Target, the bacterial putative septation protein SpoVG: MQITDIKIRRIYQDNRLRALVSLTLDGELAVHDIKVIEGPERLFVAMPSRRDDNGTFRDIVHPITSDMRQRVESQILAAYHAYIDALKSTRDIQPKEEAPAENAPAQEE

Starting binder, a nanobody (VHH): QVQLVESGGGLVQPGGSLRLSCAASGFREARLIIIVMGWFRQAPGQGLEAVAAIDAYEGNTYYADSVKGRFTISRDNSKNTLYLQMNSLRAEDTAVYYCAALAVRLVGPGGYSTYWGQGTLVTVSS

Predicted structure:
């Protein structure tokens, strides 16, 4: 089972919830409401869940192999970090009032 | 393999217009997802300057102050092609323009890289 698309649906700045993400699997199945969450030591990925009658959160979709779990997490976090890096770069080229006098452009190589 | 190919550069008079295109190919076959695309330029004797960028999901656009109101970035996701419409060109817009794509790897460990085109020369001169 292959991840065929990752979409960052929303970014949050001042929140432990950092992003809402969708996956597409094998070009045929979409999984929505995946979350990037800041934990105490690192970011992690939470699968879509709902609260049951006991007040316990249970995942409604989740990887069942360690390989798929690792791939889902690492690839979603890579997409999140890439998007954040891109936002930093675009912020450098789109200041609201003035362009900073920076002499550190993006490297070409 | 993965390739970005710019086209549309050339010689134009001040006040004129040009439209640059950047065709992206090989990304899906290499299991890469483009997150952001953009245009950079390098004038003679100058460093690389970011010109405009567009994200791949919501289509948010970003522009350098020196080009706001004159340049428009757009993307055709069905053709995997990036455009830069350049209007009201000035001598200071003369540069080699590079297409760039930031893409995420979907095979193996997660990772991302920036991919660059070869550049297309735009000359604005009387």
């Amino acid at each position: 089972m292959q991840i065929t698309d990752i979409k960052i649906r929303r970014i949050y700045q001042d929140n432990r919830l950092r992003a809402l993400v969708s996956l597409t699997l094998d070009g045929e199945l979409a999984v929505h409401d995946i979350k990037v969450i800041e934990g105490p030591e690192r970011l992690f990925v939470a699968m879509p869940s709902r609260r049951d009658d006991n007040g316990t959160f249970r995942d409604i979709v989740h990887p069942i192999t360690s390989d798929m779990r690792q791939r889902v997490e690492s690839q979603i976090l890579a997409a999140y970090h890439a998007y954040i890096d891109a936002l930093k770069s675009t912020r450098d080229i789109q200041p609201k009032e003035e362009a900073p006098a920076e002499n550190a452009p993006a490297q070409e190589e | 393999q993965v390739q970005l190919v710019e086209s549309g550069g050339g010689l134009v008079q001040p006040g004129g217009s040009l439209r640059l295109s950047c065709a992206a190919s090989g990304f899906r076959e290499a299991r890469l997802i483009i997150i952001v695309m953009g245009w950079f330029r390098q004038a003679p004797g100058q460093g690389l300057e970011a010109v405009a960028a567009i994200d791949a999901y919501e289509g948010n656009t970003y522009y350098a102050d020196s080009v706001k109101g004159r340049f428009t970035i757009s993307r055709d996701n069905s053709k995997n092609t990036l455009y830069l419409q350049m209007n009201s060109l000035r001598a200071e817009d003369t540069a080699v323009y590079y297409c760039a794509a930031l893409a995420v790897r979907l095979v193996g460990p997660g990772g991302y890289s920036t991919y660059w085109g070869q550049g297309t020369l735009v000359t604005v001169s009387s």

The site combines a target strand (T4 to R9) with a helical face (R71 to T90). Binder I33 and Y57 lie against the strand, while binder I35, V36, D55 and Y62 meet the helix at target Y83, A86 and L87. In CDR3, L102, V104 and Y112 cover the target's A78, A79, A82 and A86, and L106 reaches target I3, T4 and I6.

None of these binders was made or assayed; structures and binding effects alike are predictions. Numbering is sequential along each chain, not by an antibody scheme. Each trial applies substitutions to the template, the best binder so far, and is compared with it.

In trial 1, Y62R+L106V+Y112R reduces predicted binding. In the template, Y62 rests on target L87, L106 reaches the strand, and Y112 lies along the helix and hydrogen-bonds to target D85. The variant cannot be placed reliably. Two arginines and a shorter aliphatic residue may suit these largely nonpolar contacts poorly, but their effects are not separable.

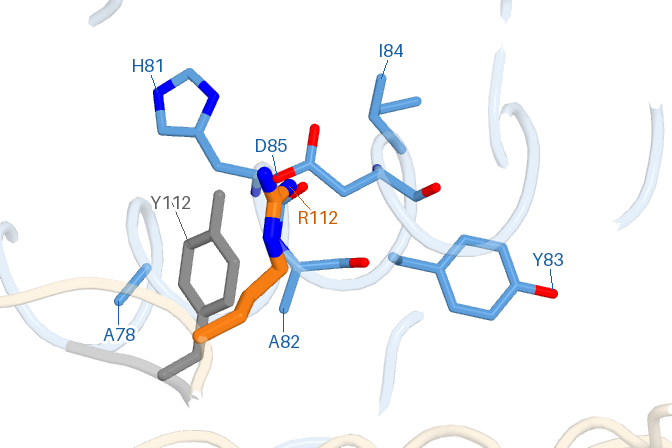
Y112R, overlaid on the template pose near target A78, H81, A82 and D85, with the old side chain gray, the new one orange and target residues blue. Dashes in these pictures mark polar contacts in a single prediction; the description keeps to bonds found in a majority of the models.

Trial 2, Y112I, scores far below the template. The tyrosine spans target A78, H81, A82 and D85. No dependable model of the variant emerges, but isoleucine has neither the flat ring nor the hydroxyl that serve this surface.

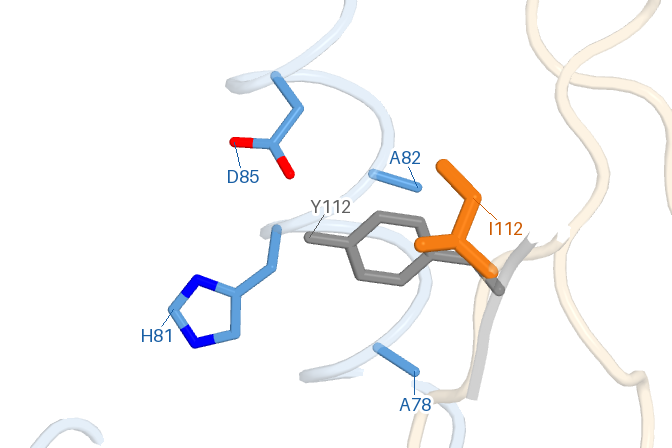
Y112I, overlaid on the template pose beside target A78, H81, A82 and D85.

In trial 3, G111Y is strongly disfavored by the calculation. This CDR3 glycine only grazes target A78, and the variant's placement is uncertain. A bulky ring may crowd the helix or distort the loop.

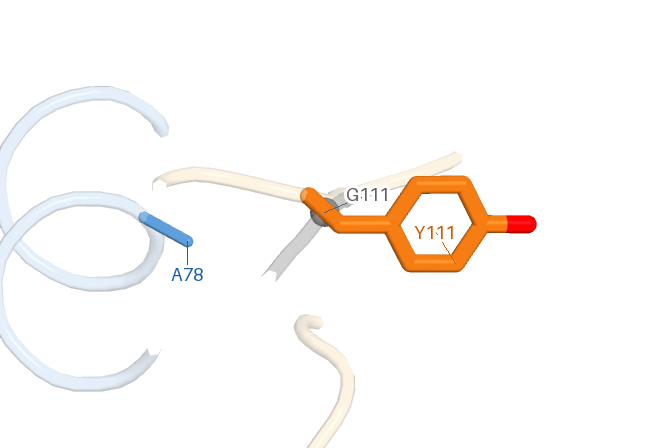
G111Y, overlaid on the template pose beside target A78.

Trial 4 combines I35L+V107L+Y112F, and predicted binding is greatly reduced. In the template, I35 contacts target Y83 and V107 brushes target Q75. Phenylalanine cannot hydrogen-bond to target D85, but with three changes and no reliable complex, the loss cannot be assigned.

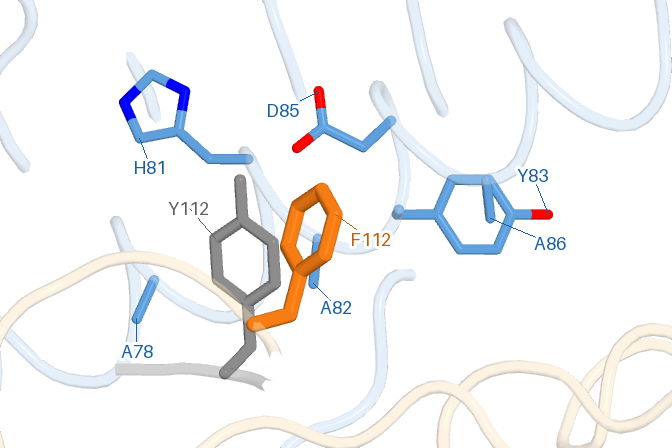
Y112F, overlaid on the template pose near target A78, H81, A82 and D85.

I35L alone, in trial 5, is predicted to impair binding. The variant has no well-defined placement. Because leucine matches isoleucine in size and hydrophobicity, branching probably matters, either for the fit against target Y83 or for the shape of CDR1.

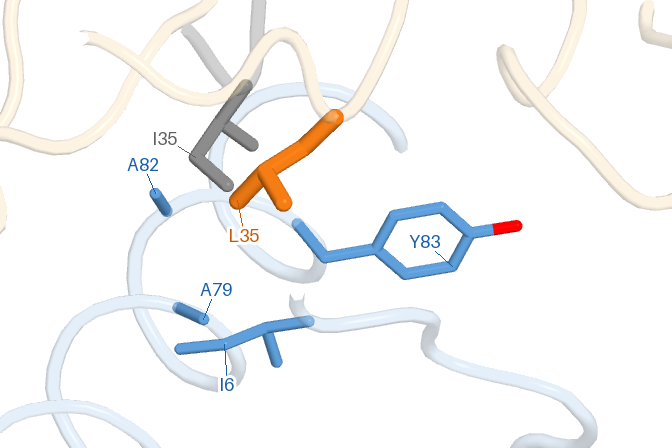
I35L with target I6, A79, A82 and Y83.

With I33Y in trial 6, predicted binding is essentially unchanged. The isoleucine lies against target D5 and I6. In a different binding pose, the tyrosine hydrogen-bonds to the backbone of target I8 and contacts target Y83. One set of contacts appears to offset the other, and the substitution is not kept.

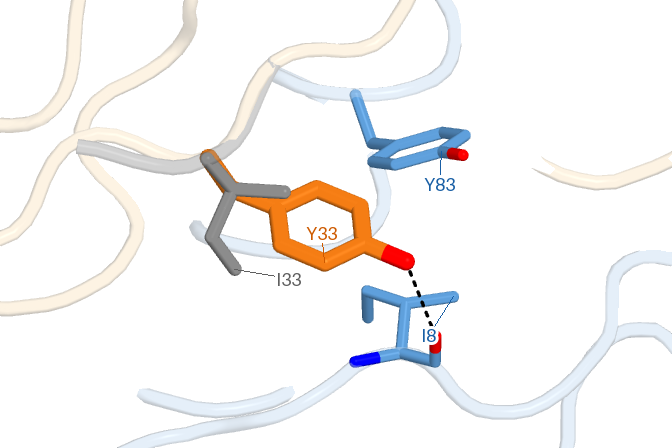
I33Y with target I8 and Y83, the old binder overlaid on the new pose.

Trial 7, I33Y+D55S+T61L, scores below the template. D55 touches and hydrogen-bonds to target Y83, whereas T61 has no consistent partner. The variant's geometry is unresolved. Since I33Y alone is neutral, disruption of the D55 contact is a plausible cause, although it is not isolated.

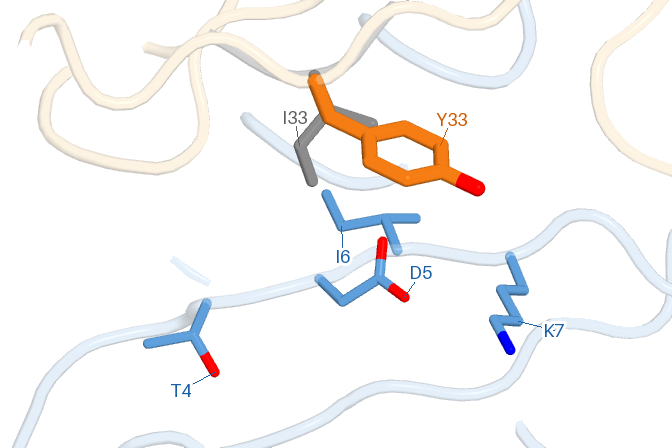
I33Y, overlaid on the template pose beside target T4, D5, I6 and K7.

In trial 8, Y57S greatly improves predicted binding. The CDR2 tyrosine covers target I6, K7 and I8 and hydrogen-bonds to the I6 backbone. Serine keeps the K7 contact and bonds to the I8 backbone instead. The binder shifts, giving up the packing of L106 against target I6 and of Y112 against target D85, along with the backbone bond from G108 to target Q75. The contacts alone do not explain the gain; a smaller residue may let CDR2 settle more comfortably against the strand. This variant becomes the template.

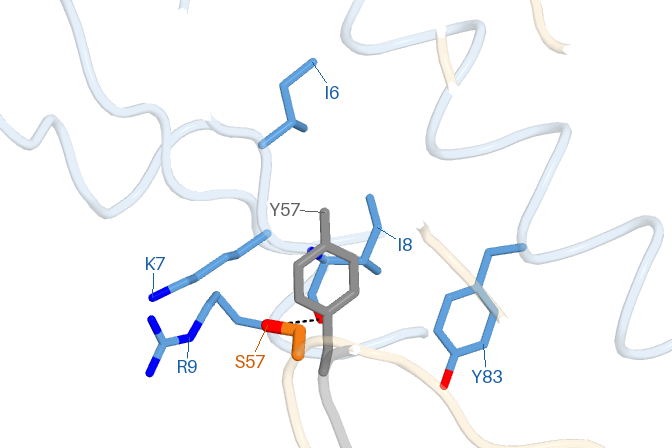
Y57S with target I6, K7, I8, R9 and Y83.

Trial 9, E58W, is strongly disfavored by the calculation. In the new template, E58 of CDR2 lies against target R9 and forms a salt bridge with it. Tryptophan still touches R9 and hydrogen-bonds to its backbone, and the shifted pose restores Y112 packing against target D85. These contacts apparently cannot replace the charge pair.

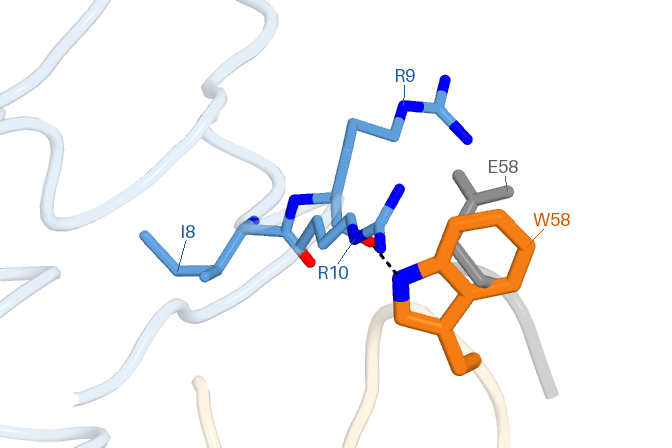
E58W with target I8, R9 and R10.

A53N, in trial 10, sharply reduces predicted binding. This CDR2 alanine makes only glancing contact with target T90, and the variant cannot be positioned with confidence. There may be too little room for a larger, polar side chain.

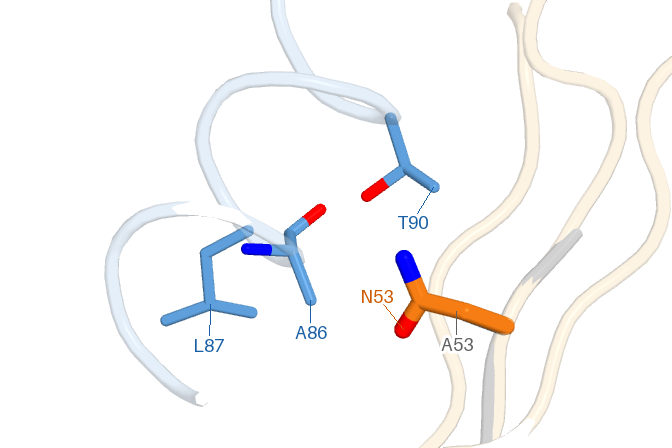
A53N, overlaid on the template pose near target A86, L87 and T90.

Trial 11 introduces Y112F alone, which scores far below the template. The variant yields no trustworthy complex. The ring that covers target A78, H81 and A82 is retained and only the hydroxyl is removed, which suggests that the hydrogen bond to target D85 is important. Arginine and isoleucine, tried earlier, also lack that hydroxyl.

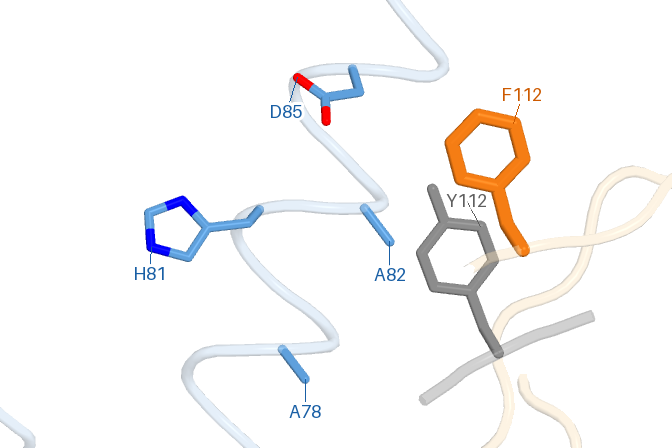
Y112F with target A78, H81, A82 and D85.

In trial 12, T114Y is favored by the calculation. The CDR3 threonine has no persistent target contact, whereas tyrosine hydrogen-bonds to target S89. As the binder shifts, I35 gains packing against target A82 and Y112 against target D85, while L106 leaves target T4. The longer side chain probably helps by extending the interface along the helix. T114Y joins Y57S in the template.

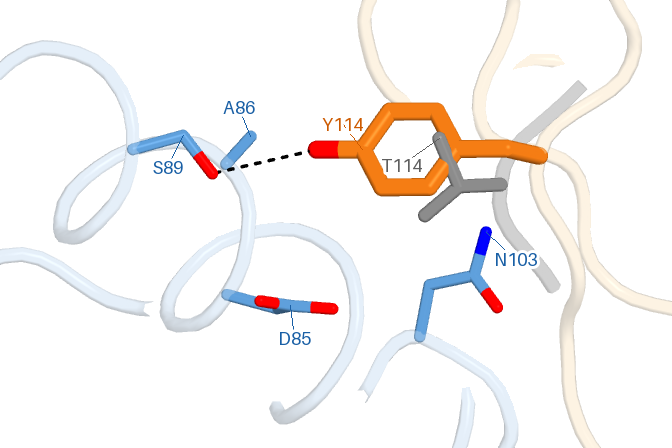
T114Y with target D85, A86 and S89.

Trial 13, I33V+L102M+G111S, improves predicted binding. Methionine keeps the leucine's contacts with target A82 and A86 and adds D85. V33 only skims the strand that I33 rested on, and S111, like the glycine, grazes target A78. In the shifted pose, the backbones of binder G108 and P109 hydrogen-bond to target Q75 and S74, respectively. L106 regains target T4 but loses its backbone bond to Q75, and I35 leaves target A82. A better seating of CDR3 may account for the gain, but no single substitution can be credited. All three are carried forward.

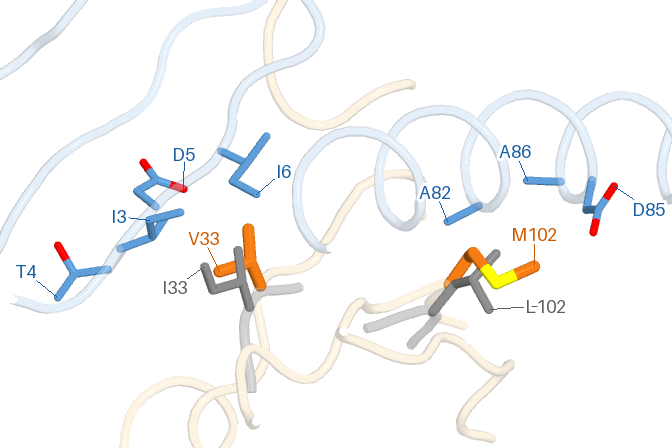
L102M and I33V with target T4, D5, I6, A82, D85 and A86.

In trial 14, S57F+E58L+M102L is predicted to impair binding severely. F57 spreads over target I6, K7 and I8, and L58 over target R9, R10 and I11, but the salt bridge is gone. L102 retains only target A82, and among other rearrangements Y114 loses target A86. Broader nonpolar contact with the strand does not appear to compensate, consistent with trials 8 and 9, though the individual contributions are unknown.

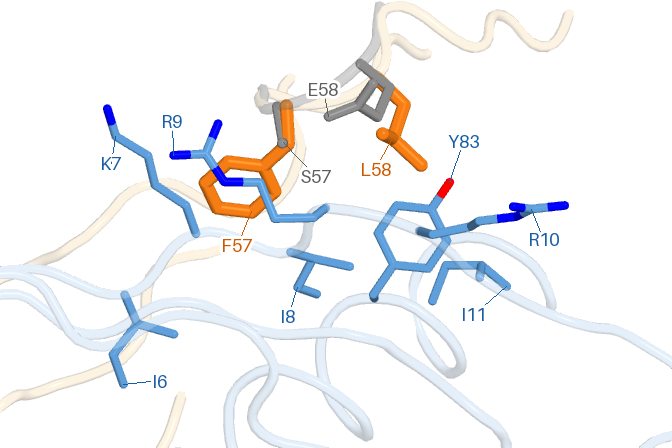
E58L and S57F with target I6 through I11, the old binder overlaid on the new pose.

R28N, in trial 15, leaves predicted binding about the same. Neither residue at this CDR1 position engages the target steadily, which probably explains the indifference. Binder V33 gains contact with target D5 without evident benefit, and the template is retained.

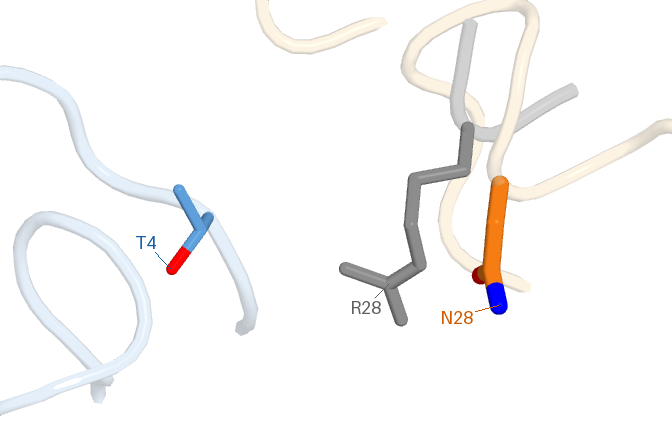
R28N with target T4.

Trial 16, V107Y, scores about level with the template and is not adopted. Both side chains merely brush target Q75, suggesting that the added bulk stays outside the interface. The backbone hydrogen bond to target S74 passes from binder P109 to G110, and L106 loses contact with target Q75.

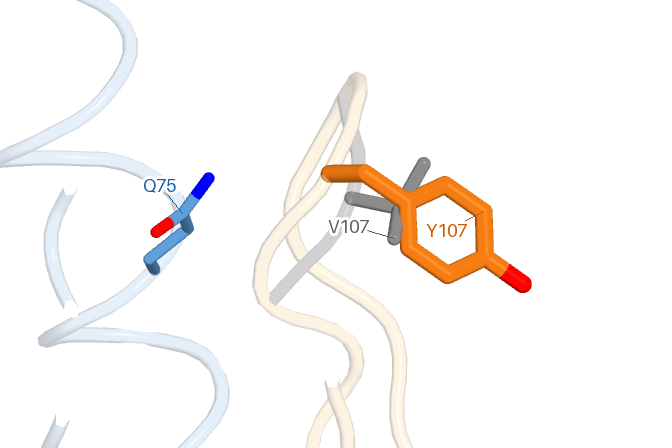
V107Y with target Q75.

With E58Q in trial 17, predicted binding is greatly reduced. Glutamine has nearly the shape of glutamate but cannot form a salt bridge with target R9. Although the variant's placement is uncertain, the result points to a need for the negative charge, which tryptophan and leucine also lack.

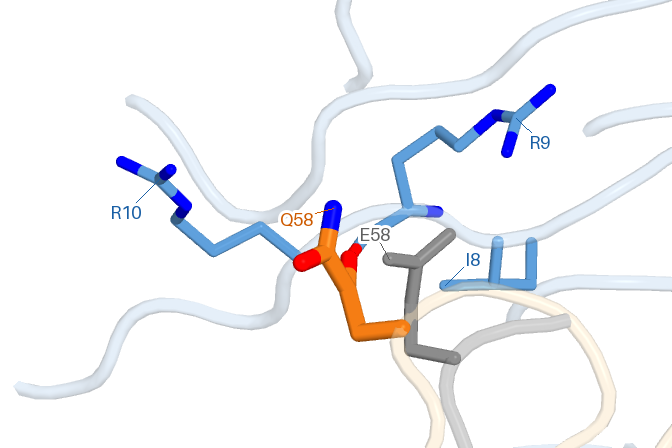
E58Q with target I8, R9 and R10.

In trial 18, S111D is strongly disfavored by the calculation. Aspartate loses the serine's marginal contact with target A78. The binder shifts, separating L106 from target Q75 and breaking the P109 backbone bond to target S74. Together with G111Y, this suggests that bulk or charge here disturbs the neighboring CDR3 contacts.

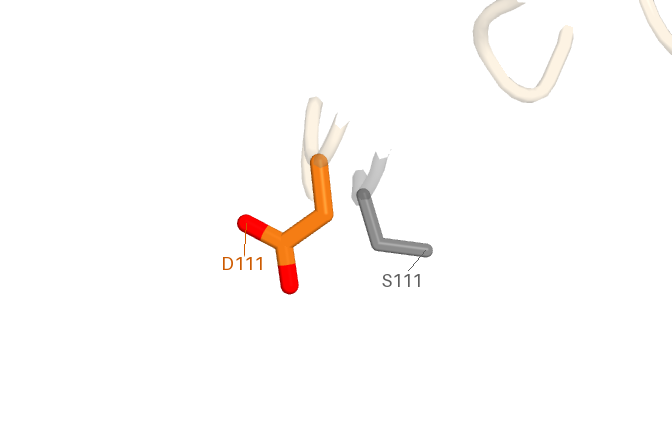
S111D, the old binder overlaid on the new pose, with no target residue near enough to be drawn.

The best design of the series is the trial 13 variant, which carries I33V+Y57S+L102M+G111S+T114Y. Its predicted binding is greatly improved over the starting binder, and its interface is modelled with confidence.

Its sequence: QVQLVESGGGLVQPGGSLRLSCAASGFREARLVIIVMGWFRQAPGQGLEAVAAIDASEGNTYYADSVKGRFTISRDNSKNTLYLQMNSLRAEDTAVYYCAAMAVRLVGPGSYSYYWGQGTLVTVSS

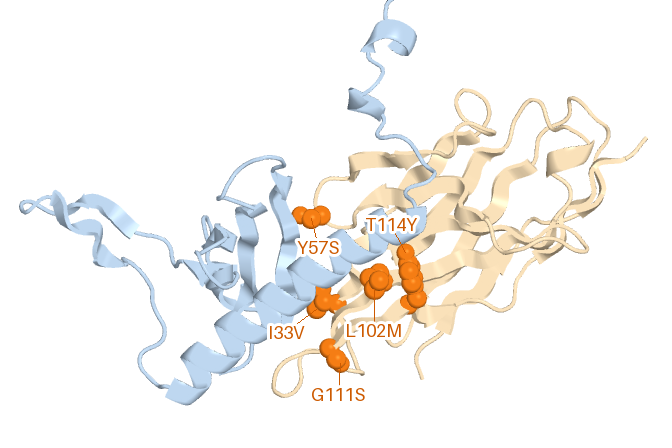
The whole final complex, with the target pale blue, the binder pale orange and the side chains that differ from the start as orange spheres.

The predictions favor a binder that covers the alanine-rich SpoVG helix with nonpolar side chains and adds specific polar contacts around them. In CDR3, M102 and V104 supply that cover, L106 links the strand to the helix, and the loop backbone hydrogen-bonds to target S74 and Q75. Tyrosine is preferred at binder position 112, where its hydroxyl meets target D85, and at 114, where it reaches target A86 and S89. Binder I35, V36, D55 and Y62 surround target Y83, with isoleucine preferred over leucine at 35. Along the strand, the calculation favors a small serine at binder position 57 and a negatively charged glutamate at 58, opposite target R9.

The changes to avoid in the binder, according to the predictions, are an aromatic ring at 57, a neutral residue at 58, loss of the tyrosine at 112, a bulky or acidic residue at 111, and asparagine in place of A53. Positions 28, 33 and 107 appear tolerant of the few substitutions tried.